# Nanobody variants against a phage transcriptional protein

The target is a phage transcriptional protein from Gammaproteobacteria. Its site spans helices and loops, mixes hydrophobic and charged side chains, and includes part of the C-terminal tail.

Target sequence: MTAQPTQINLLNHHAAKRLRQLREQMALSRPKFADLLGIPPTTIKNYELGYREIGGGLFLLIANHPDLKQHIDWLLTGQAPSQIAEA

Starting nanobody (VHH): EVQLLESGGGEVQPGGSLRLSCAASGFTSGIIAMSWYRQAPGKQREWVSTINREGRATYAESVKGRFTISRDNAKNTLYLQMSSLRAEDTAVYYCATVVERRSSGRYSISAYWGQGTLVTVKP

Modelled complex:
Amino acid sequence: MTAQPTQINLLNHHAAKRLRQLREQMALSRPKFADLLGIPPTTIKNYELGYREIGGGLFLLIANHPDLKQHIDWLLTGQAPSQIAEA
Amino acid sequence: EVQLLESGGGEVQPGGSLRLSCAASGFTSGIIAMSWYRQAPGKQREWVSTINREGRATYAESVKGRFTISRDNAKNTLYLQMSSLRAEDTAVYYCATVVERRSSGRYSISAYWGQGTLVTVKP
Repeated sequence: MTAQPTQINLLNHHAAKRLRQLREQMALSRPKFADLLGIPPTTIKNYELGYREIGGGLFLLIANHPDLKQHIDWLLTGQAPSQIAEA
Repeated sequence: EVQLLESGGGEVQPGGSLRLSCAASGFTSGIIAMSWYRQAPGKQREWVSTINREGRATYAESVKGRFTISRDNAKNTLYLQMSSLRAEDTAVYYCATVVERRSSGRYSISAYWGQGTLVTVKP
């Protein structure tokens, strides 16, 4: 049972858009991005298009991937680091 | 290993234009994407634009219609034509590459960065 299905759906929608942005910034096709993460390309497609809620496993794979881990906070929240962290 | 050298930065008036260049050398055959990023003082580095091996370009929303990325494959040189420049475009601009590798059936990527070139748009 979910407590707020509409809010989770909206959060997932924005995360799916950011997932696609991440892949496109690296100029990776869905099959190559899937290969990088070790998952099926159809899984990437379903997440990006919103056919399926993004599974926690994807976030774990990205957070622990040496080439992708710096993007996990942005992917989850859409937020830049705090202004206090600026030089 | 890939080495990147940016050039073409400088000072311009608002509304002006500037063309940045980035020369790639070393292991260039593995490059699948070349990109521009920028970092304004006190801000995070942000993505500007990427061009793939086939010439397909993508842009951050903030620069669409004003900046054009292009690539000379014979010279392994990346360009960024900037027009309608604004004060908010002031930043150090970095060239970056994505290099693919497949070893023992394992697919991976590496990123290489240049040292940056400063663009200043006078207020």

All structures and effects on binding here come from computation, not experiment. Each variant is built on and compared with the reference, the best design so far. Numbering is sequential along each chain, and swapped residues are always the binder's.

## Ile32 to Leu and Tyr107 to Asp

Ile32 in CDR1 grazes target Met26, Ala27 and Leu28, while Tyr107 in CDR3 rests against target Lys32, Asp35 and Leu36. The binder carrying Leu32 and Asp107 is predicted to underperform the reference by far. It has no reliable pose. Aspartate may be repelled by target Asp35, though either swap could be responsible.

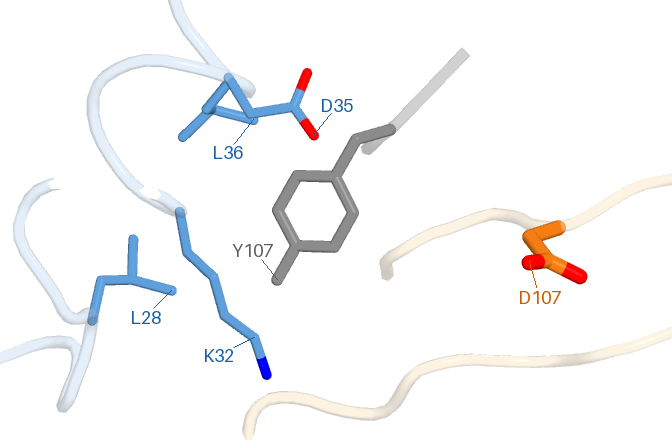
Tyr107 to Asp, overlaid on the reference pose, with the old side chain gray, the new one orange and target Leu28, Lys32, Asp35 and Leu36 blue. These views use one predicted model apiece and draw its polar contacts as dashes; only those that persist from model to model count as bonds in the text.

## Ala33 to Gly

Ala33 in CDR1 lightly touches target Met26 and Ala27. If glycine is introduced, predicted binding improves greatly, and this variant becomes the reference. The pose shifts, bringing binder Trp47 against target Gln21 and binder Thr50 against target Ala27. Losing the methyl group probably lets this face settle more snugly.

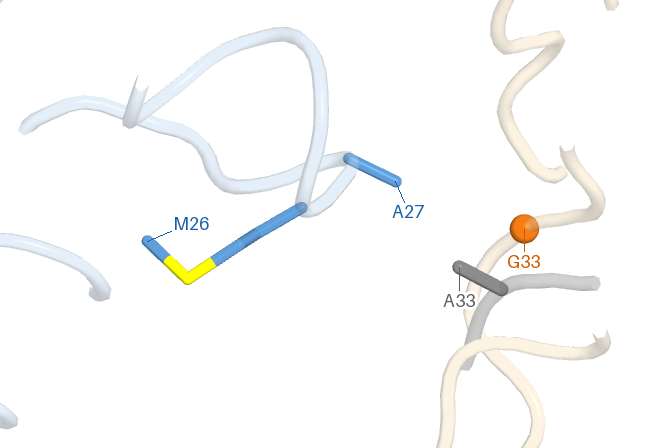
Ala33 to Gly beside target Met26 and Ala27.

## Ser104 to Gly and Ala111 to Glu

In CDR3, Ser104 has no stable contact, while Ala111 lies against target Ile84 and forms backbone hydrogen bonds with target Ala85 and Ala87. The variant is predicted to perform better than the reference, and both swaps are kept. In a shifted pose, Glu111 hydrogen-bonds to target Gln70 and His71, and Gly104 remains free. The carboxylate's new partners plausibly explain the gain, but neither swap is tested alone.

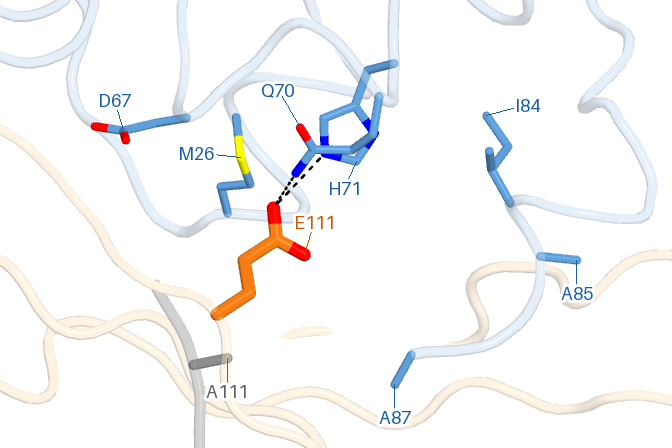
Ala111 to Glu with target Gln70, His71 and Ile84.

## Thr50 to Ser and Tyr107 to Gly

Thr50 in CDR2 touches target Gln25 and Ala27 and hydrogen-bonds to the Gln25 backbone. Tyr107 covers target Leu28, Lys32, Asp35 and Leu36. This variant's modelled binding is weaker than that of the reference. The pose moves, Ser50 keeps the hydrogen bond but loses its packing against target Gln25, and Gly107 makes no lasting contact. Both smaller residues probably bury less surface.

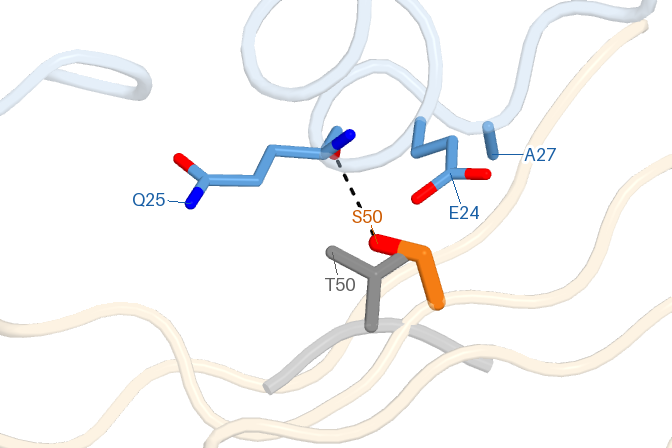
Thr50 to Ser beside target Glu24, Gln25 and Ala27.

## Tyr107 to Glu

Here only Tyr107 changes, on the same target patch. Predicted affinity is sharply diminished versus the reference. No dependable pose emerges. A carboxylate likely suits neither the target's leucines nor its acidic Asp35, which would explain why both variants with an acid here fare worse than the one with glycine.

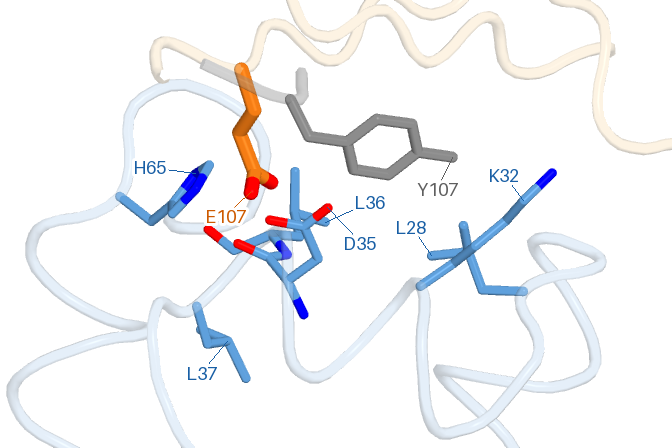
Tyr107 to Glu, overlaid on the reference pose, near target Leu28, Lys32, Asp35 and Leu36.

## Glu100 to Asp and Tyr107 to Phe

Glu100 in CDR3 forms a salt bridge with target Lys32, which binder Tyr107 also touches. Applied to the reference, these swaps strongly disfavor predicted binding. Asp100 loses the bridge, and Phe107 keeps the ring's contacts except with target Asp35. The loss cannot be assigned to the missing hydroxyl, since two residues change.

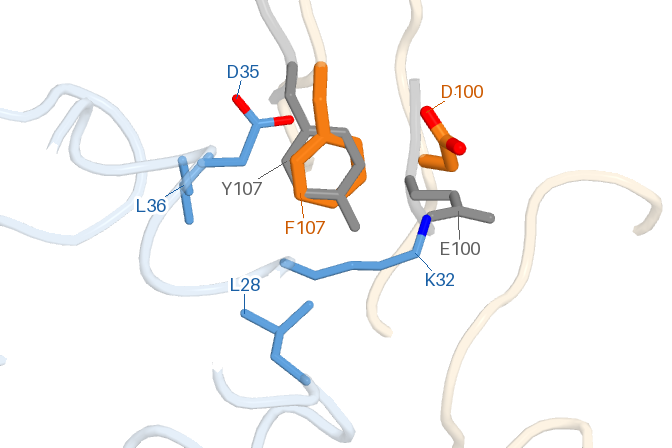
Tyr107 to Phe and Glu100 to Asp with target Leu28, Lys32, Asp35 and Leu36.

## Glu100 to Asp

Glu100, paired with target Lys32, is shortened by one carbon. The binder carrying this swap alone is predicted to fall far short of the reference. Asp100 still makes the salt bridge, so the contacts do not explain the drop.

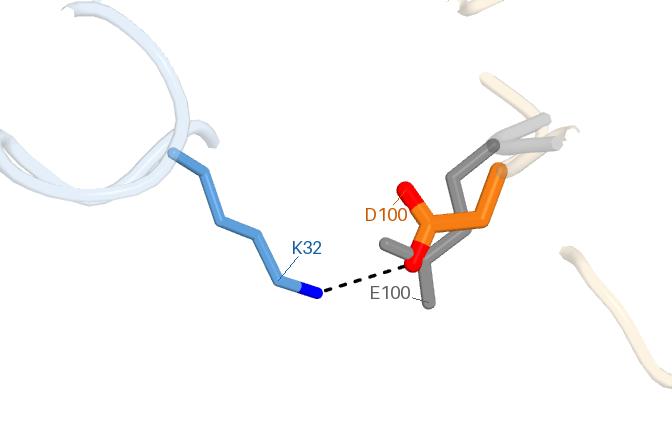
Glu100 to Asp beside target Lys32.

## Arg102 to His and Ser108 to Asp

In CDR3, Arg102 forms a salt bridge with target Asp35, and Ser108 brushes target Leu36 and Asp67. If both swaps are introduced, binding is expected to weaken greatly. The binder cannot be placed with confidence. Removing a positive charge and adding a negative one near two target aspartates is probably unfavorable.

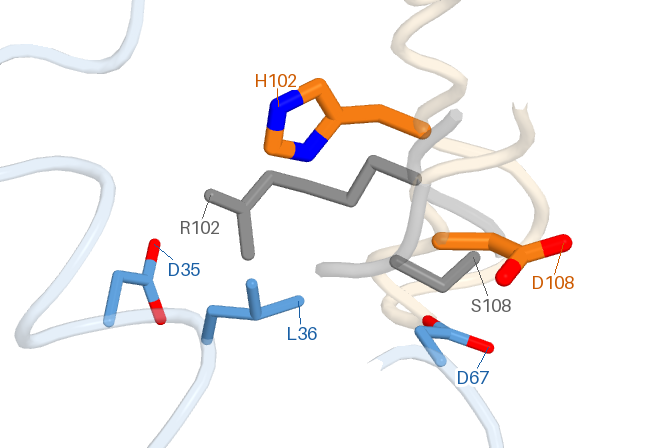
Arg102 to His and Ser108 to Asp, overlaid on the reference pose, near target Asp35, Leu36 and Asp67.

## Ile109 to Tyr and Glu111 to Phe

Ile109 in CDR3 nestles against target Leu28, Leu36 and Asp67, while Glu111 bonds to target Gln70 and His71. The variant performs far worse than the reference in the prediction. Both new rings reach target Met26, but the glutamate's hydrogen bonds vanish, as do those from binder Ser35 and Thr50 to target Gln25. The added packing apparently cannot repay these losses.

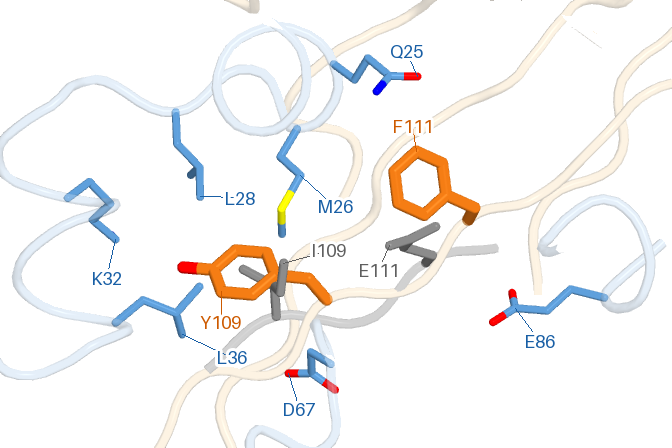
Ile109 to Tyr and Glu111 to Phe among target Gln25, Met26, Leu28, Leu36 and Asp67.

## Gly33 to Leu and Arg106 to Tyr

Gly33 just reaches target Ala27, and Arg106 in CDR3 skims target Asp67. Computed binding for this variant is much weaker than that of the reference. No convincing pose is found. Crowding by leucine would fit glycine's advantage over alanine, although losing the arginine may also matter.

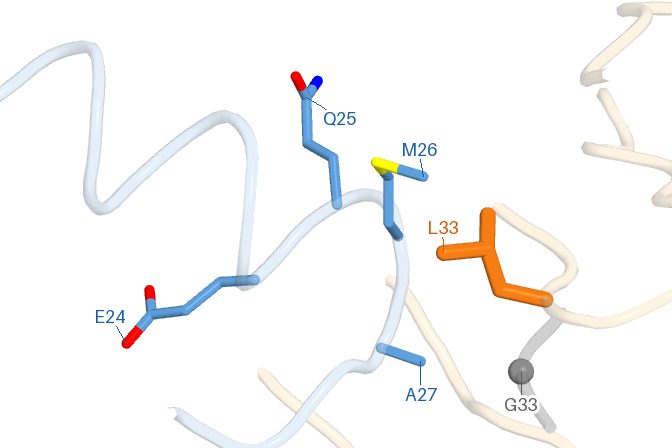
Gly33 to Leu beside target Glu24, Gln25, Met26 and Ala27.

## Val99 to Thr and Glu100 to Asp

Val99 in CDR3 has no persistent contact, and Glu100 pairs with target Lys32. Predicted affinity is improved over the reference, and both swaps carry forward. Neither new residue holds a target contact. Since Asp100 alone fares badly, Thr99 makes the difference in this pairing, perhaps by altering the loop's shape; the contacts offer no clear explanation.

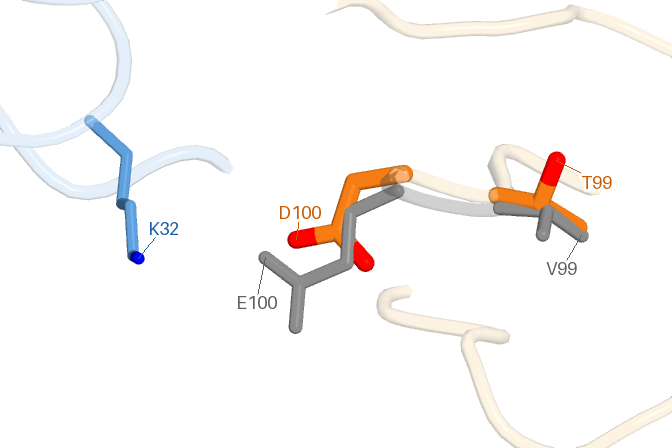
Val99 to Thr and Glu100 to Asp with target Lys32.

## Asn52 to Thr

Asn52 in CDR2 makes glancing contact with target Ala27. Applied to the reference, threonine is roughly neutral for predicted binding and is not kept. Binder Thr52 and Ile32 now lean on target Ala27, but this extra packing seems to add little.

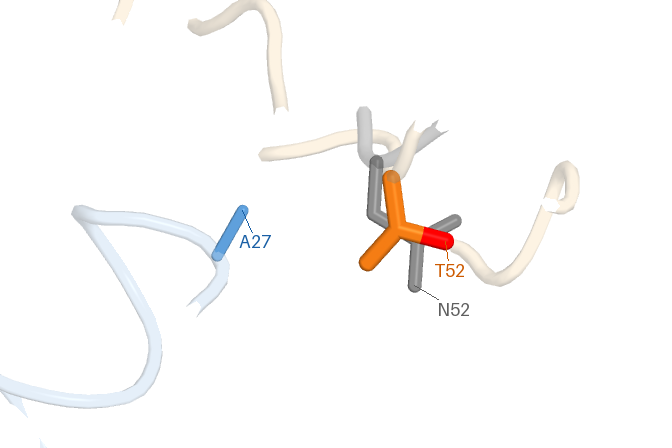
Asn52 to Thr beside target Ala27.

## Val98 to Ile and Ile109 to Phe

Val98 in CDR3 and Ile109 both press on target Met26, and Ile109 also meets target Leu28, Leu36 and Asp67. The binder carrying both swaps is predicted to trail the reference by a wide margin. Its pose is uncertain. Both replacements are hydrophobic but larger, suggesting limited room around target Met26.

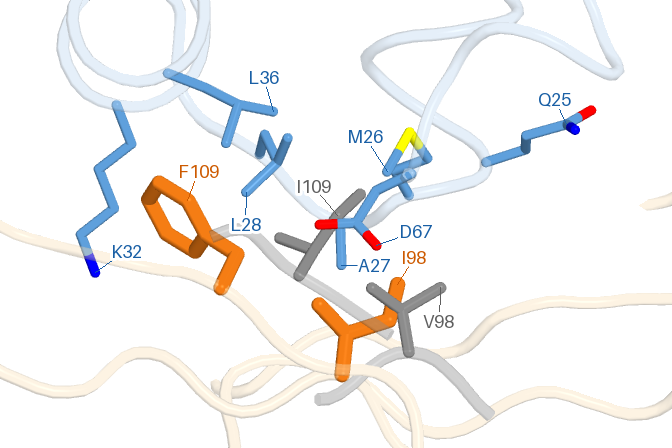
Val98 to Ile and Ile109 to Phe near target Met26, Leu28, Leu36 and Asp67.

## Ile109 to Tyr and Glu111 to Leu

Ile109 occupies that hydrophobic patch, and Glu111 engages target Gln70 and His71. If tyrosine and leucine are introduced, modelled binding weakens severely. No trustworthy pose results. As with the earlier Tyr109 variant, a bulky ring combined with lost hydrogen bonding is a likely cause.

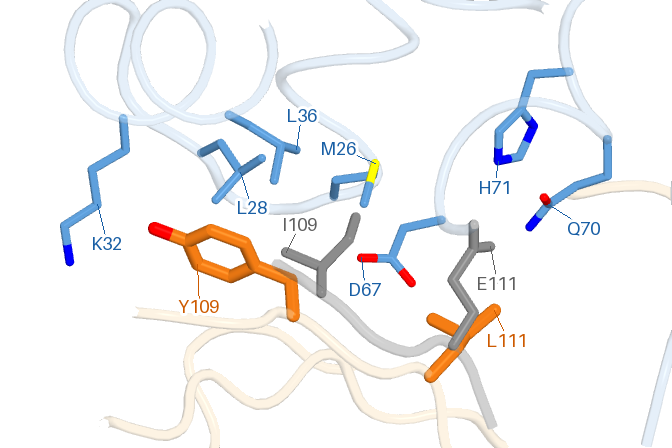
Ile109 to Tyr and Glu111 to Leu near target Met26, Leu36, Gln70 and His71.

## Arg102 to Tyr and Ile109 to Pro

Arg102 pairs with target Asp35, and Ile109 supplements its packing with a backbone hydrogen bond to target Asp67. The variant is predicted to perform far worse than the reference. The pose shifts, both interactions disappear, and the new residues only graze the target. This probably reflects tyrosine's lack of charge and proline's lack of a backbone NH.

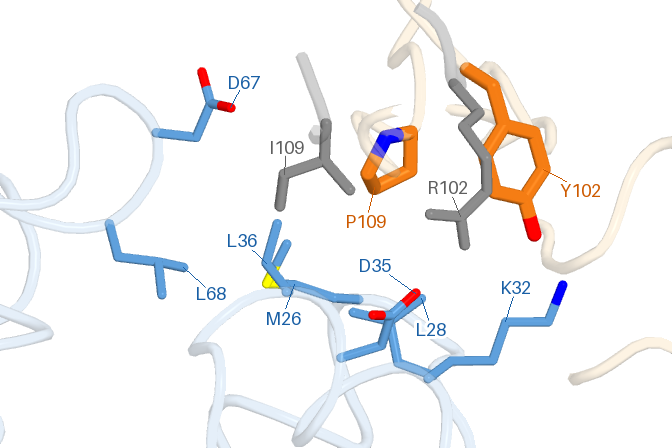
Arg102 to Tyr and Ile109 to Pro with target Leu28, Lys32, Asp35, Leu36 and Asp67.

## Ser35 to Leu and Val98 to Met

Ser35 in CDR1 hydrogen-bonds to the backbone of target Gln25, and Val98 sits against target Met26. This variant's predicted binding is far weaker than that of the reference. Met98 still meets target Met26, but Leu35 cannot make the hydrogen bond, and binder Gln44 and Tyr94 lose packing with target Gln79 and Ile84. The added bulk may be what displaces the binder.

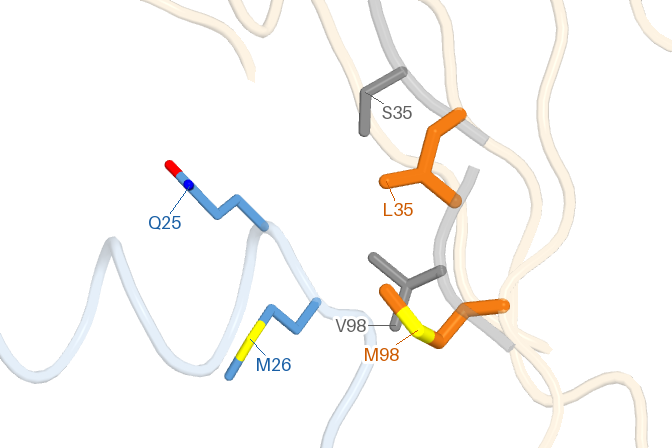
Ser35 to Leu and Val98 to Met beside target Gln25 and Met26.

## The final design and what the target favors

The best design carries Ala33 to Gly, Val99 to Thr, Glu100 to Asp, Ser104 to Gly and Ala111 to Glu. It is predicted to bind far better than the start, with a confidently modelled interface.

Final sequence: EVQLLESGGGEVQPGGSLRLSCAASGFTSGIIGMSWYRQAPGKQREWVSTINREGRATYAESVKGRFTISRDNAKNTLYLQMSSLRAEDTAVYYCATVTDRRSGGRYSISEYWGQGTLVTVKP

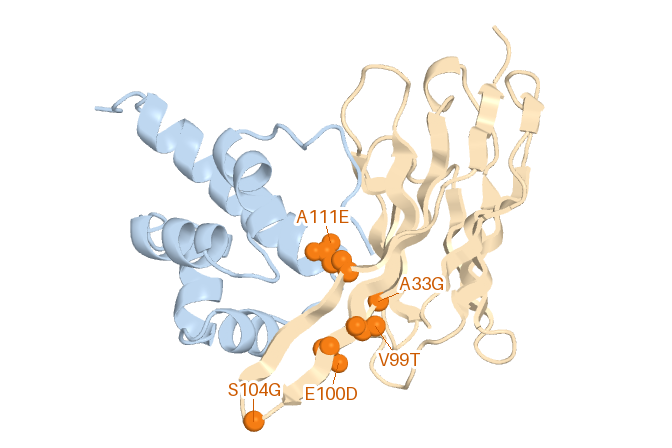
The final complex, with the target pale blue, the binder pale orange and side chains that differ from the start as orange spheres.

The predictions favor compact hydrophobic residues, binder Val98 and Ile109, against the target patch of Met26, Leu28 and Leu36, with the ring of binder Tyr107 alongside. Around this core they favor matched polar partners: positive Arg102 for target Asp35, Glu111 for target Gln70 and His71, and the small hydroxyl residues Ser35 and Thr50 for the backbone of target Gln25. In the binder's framework, Trp47 also meets target Gln25, while Gln44, Arg45, Tyr94 and Trp113 hold the target's tail.

Glycine is preferred at binder position 33, and Asp100 is favored only together with Thr99. The clearest thing to avoid is an acid at binder position 107. Paired swaps also argue, less directly, against extra bulk at 33, 35, 98 or 109, proline at 109, an acid at 108, a hydrophobic residue in place of Glu111, and losing the charge at 102.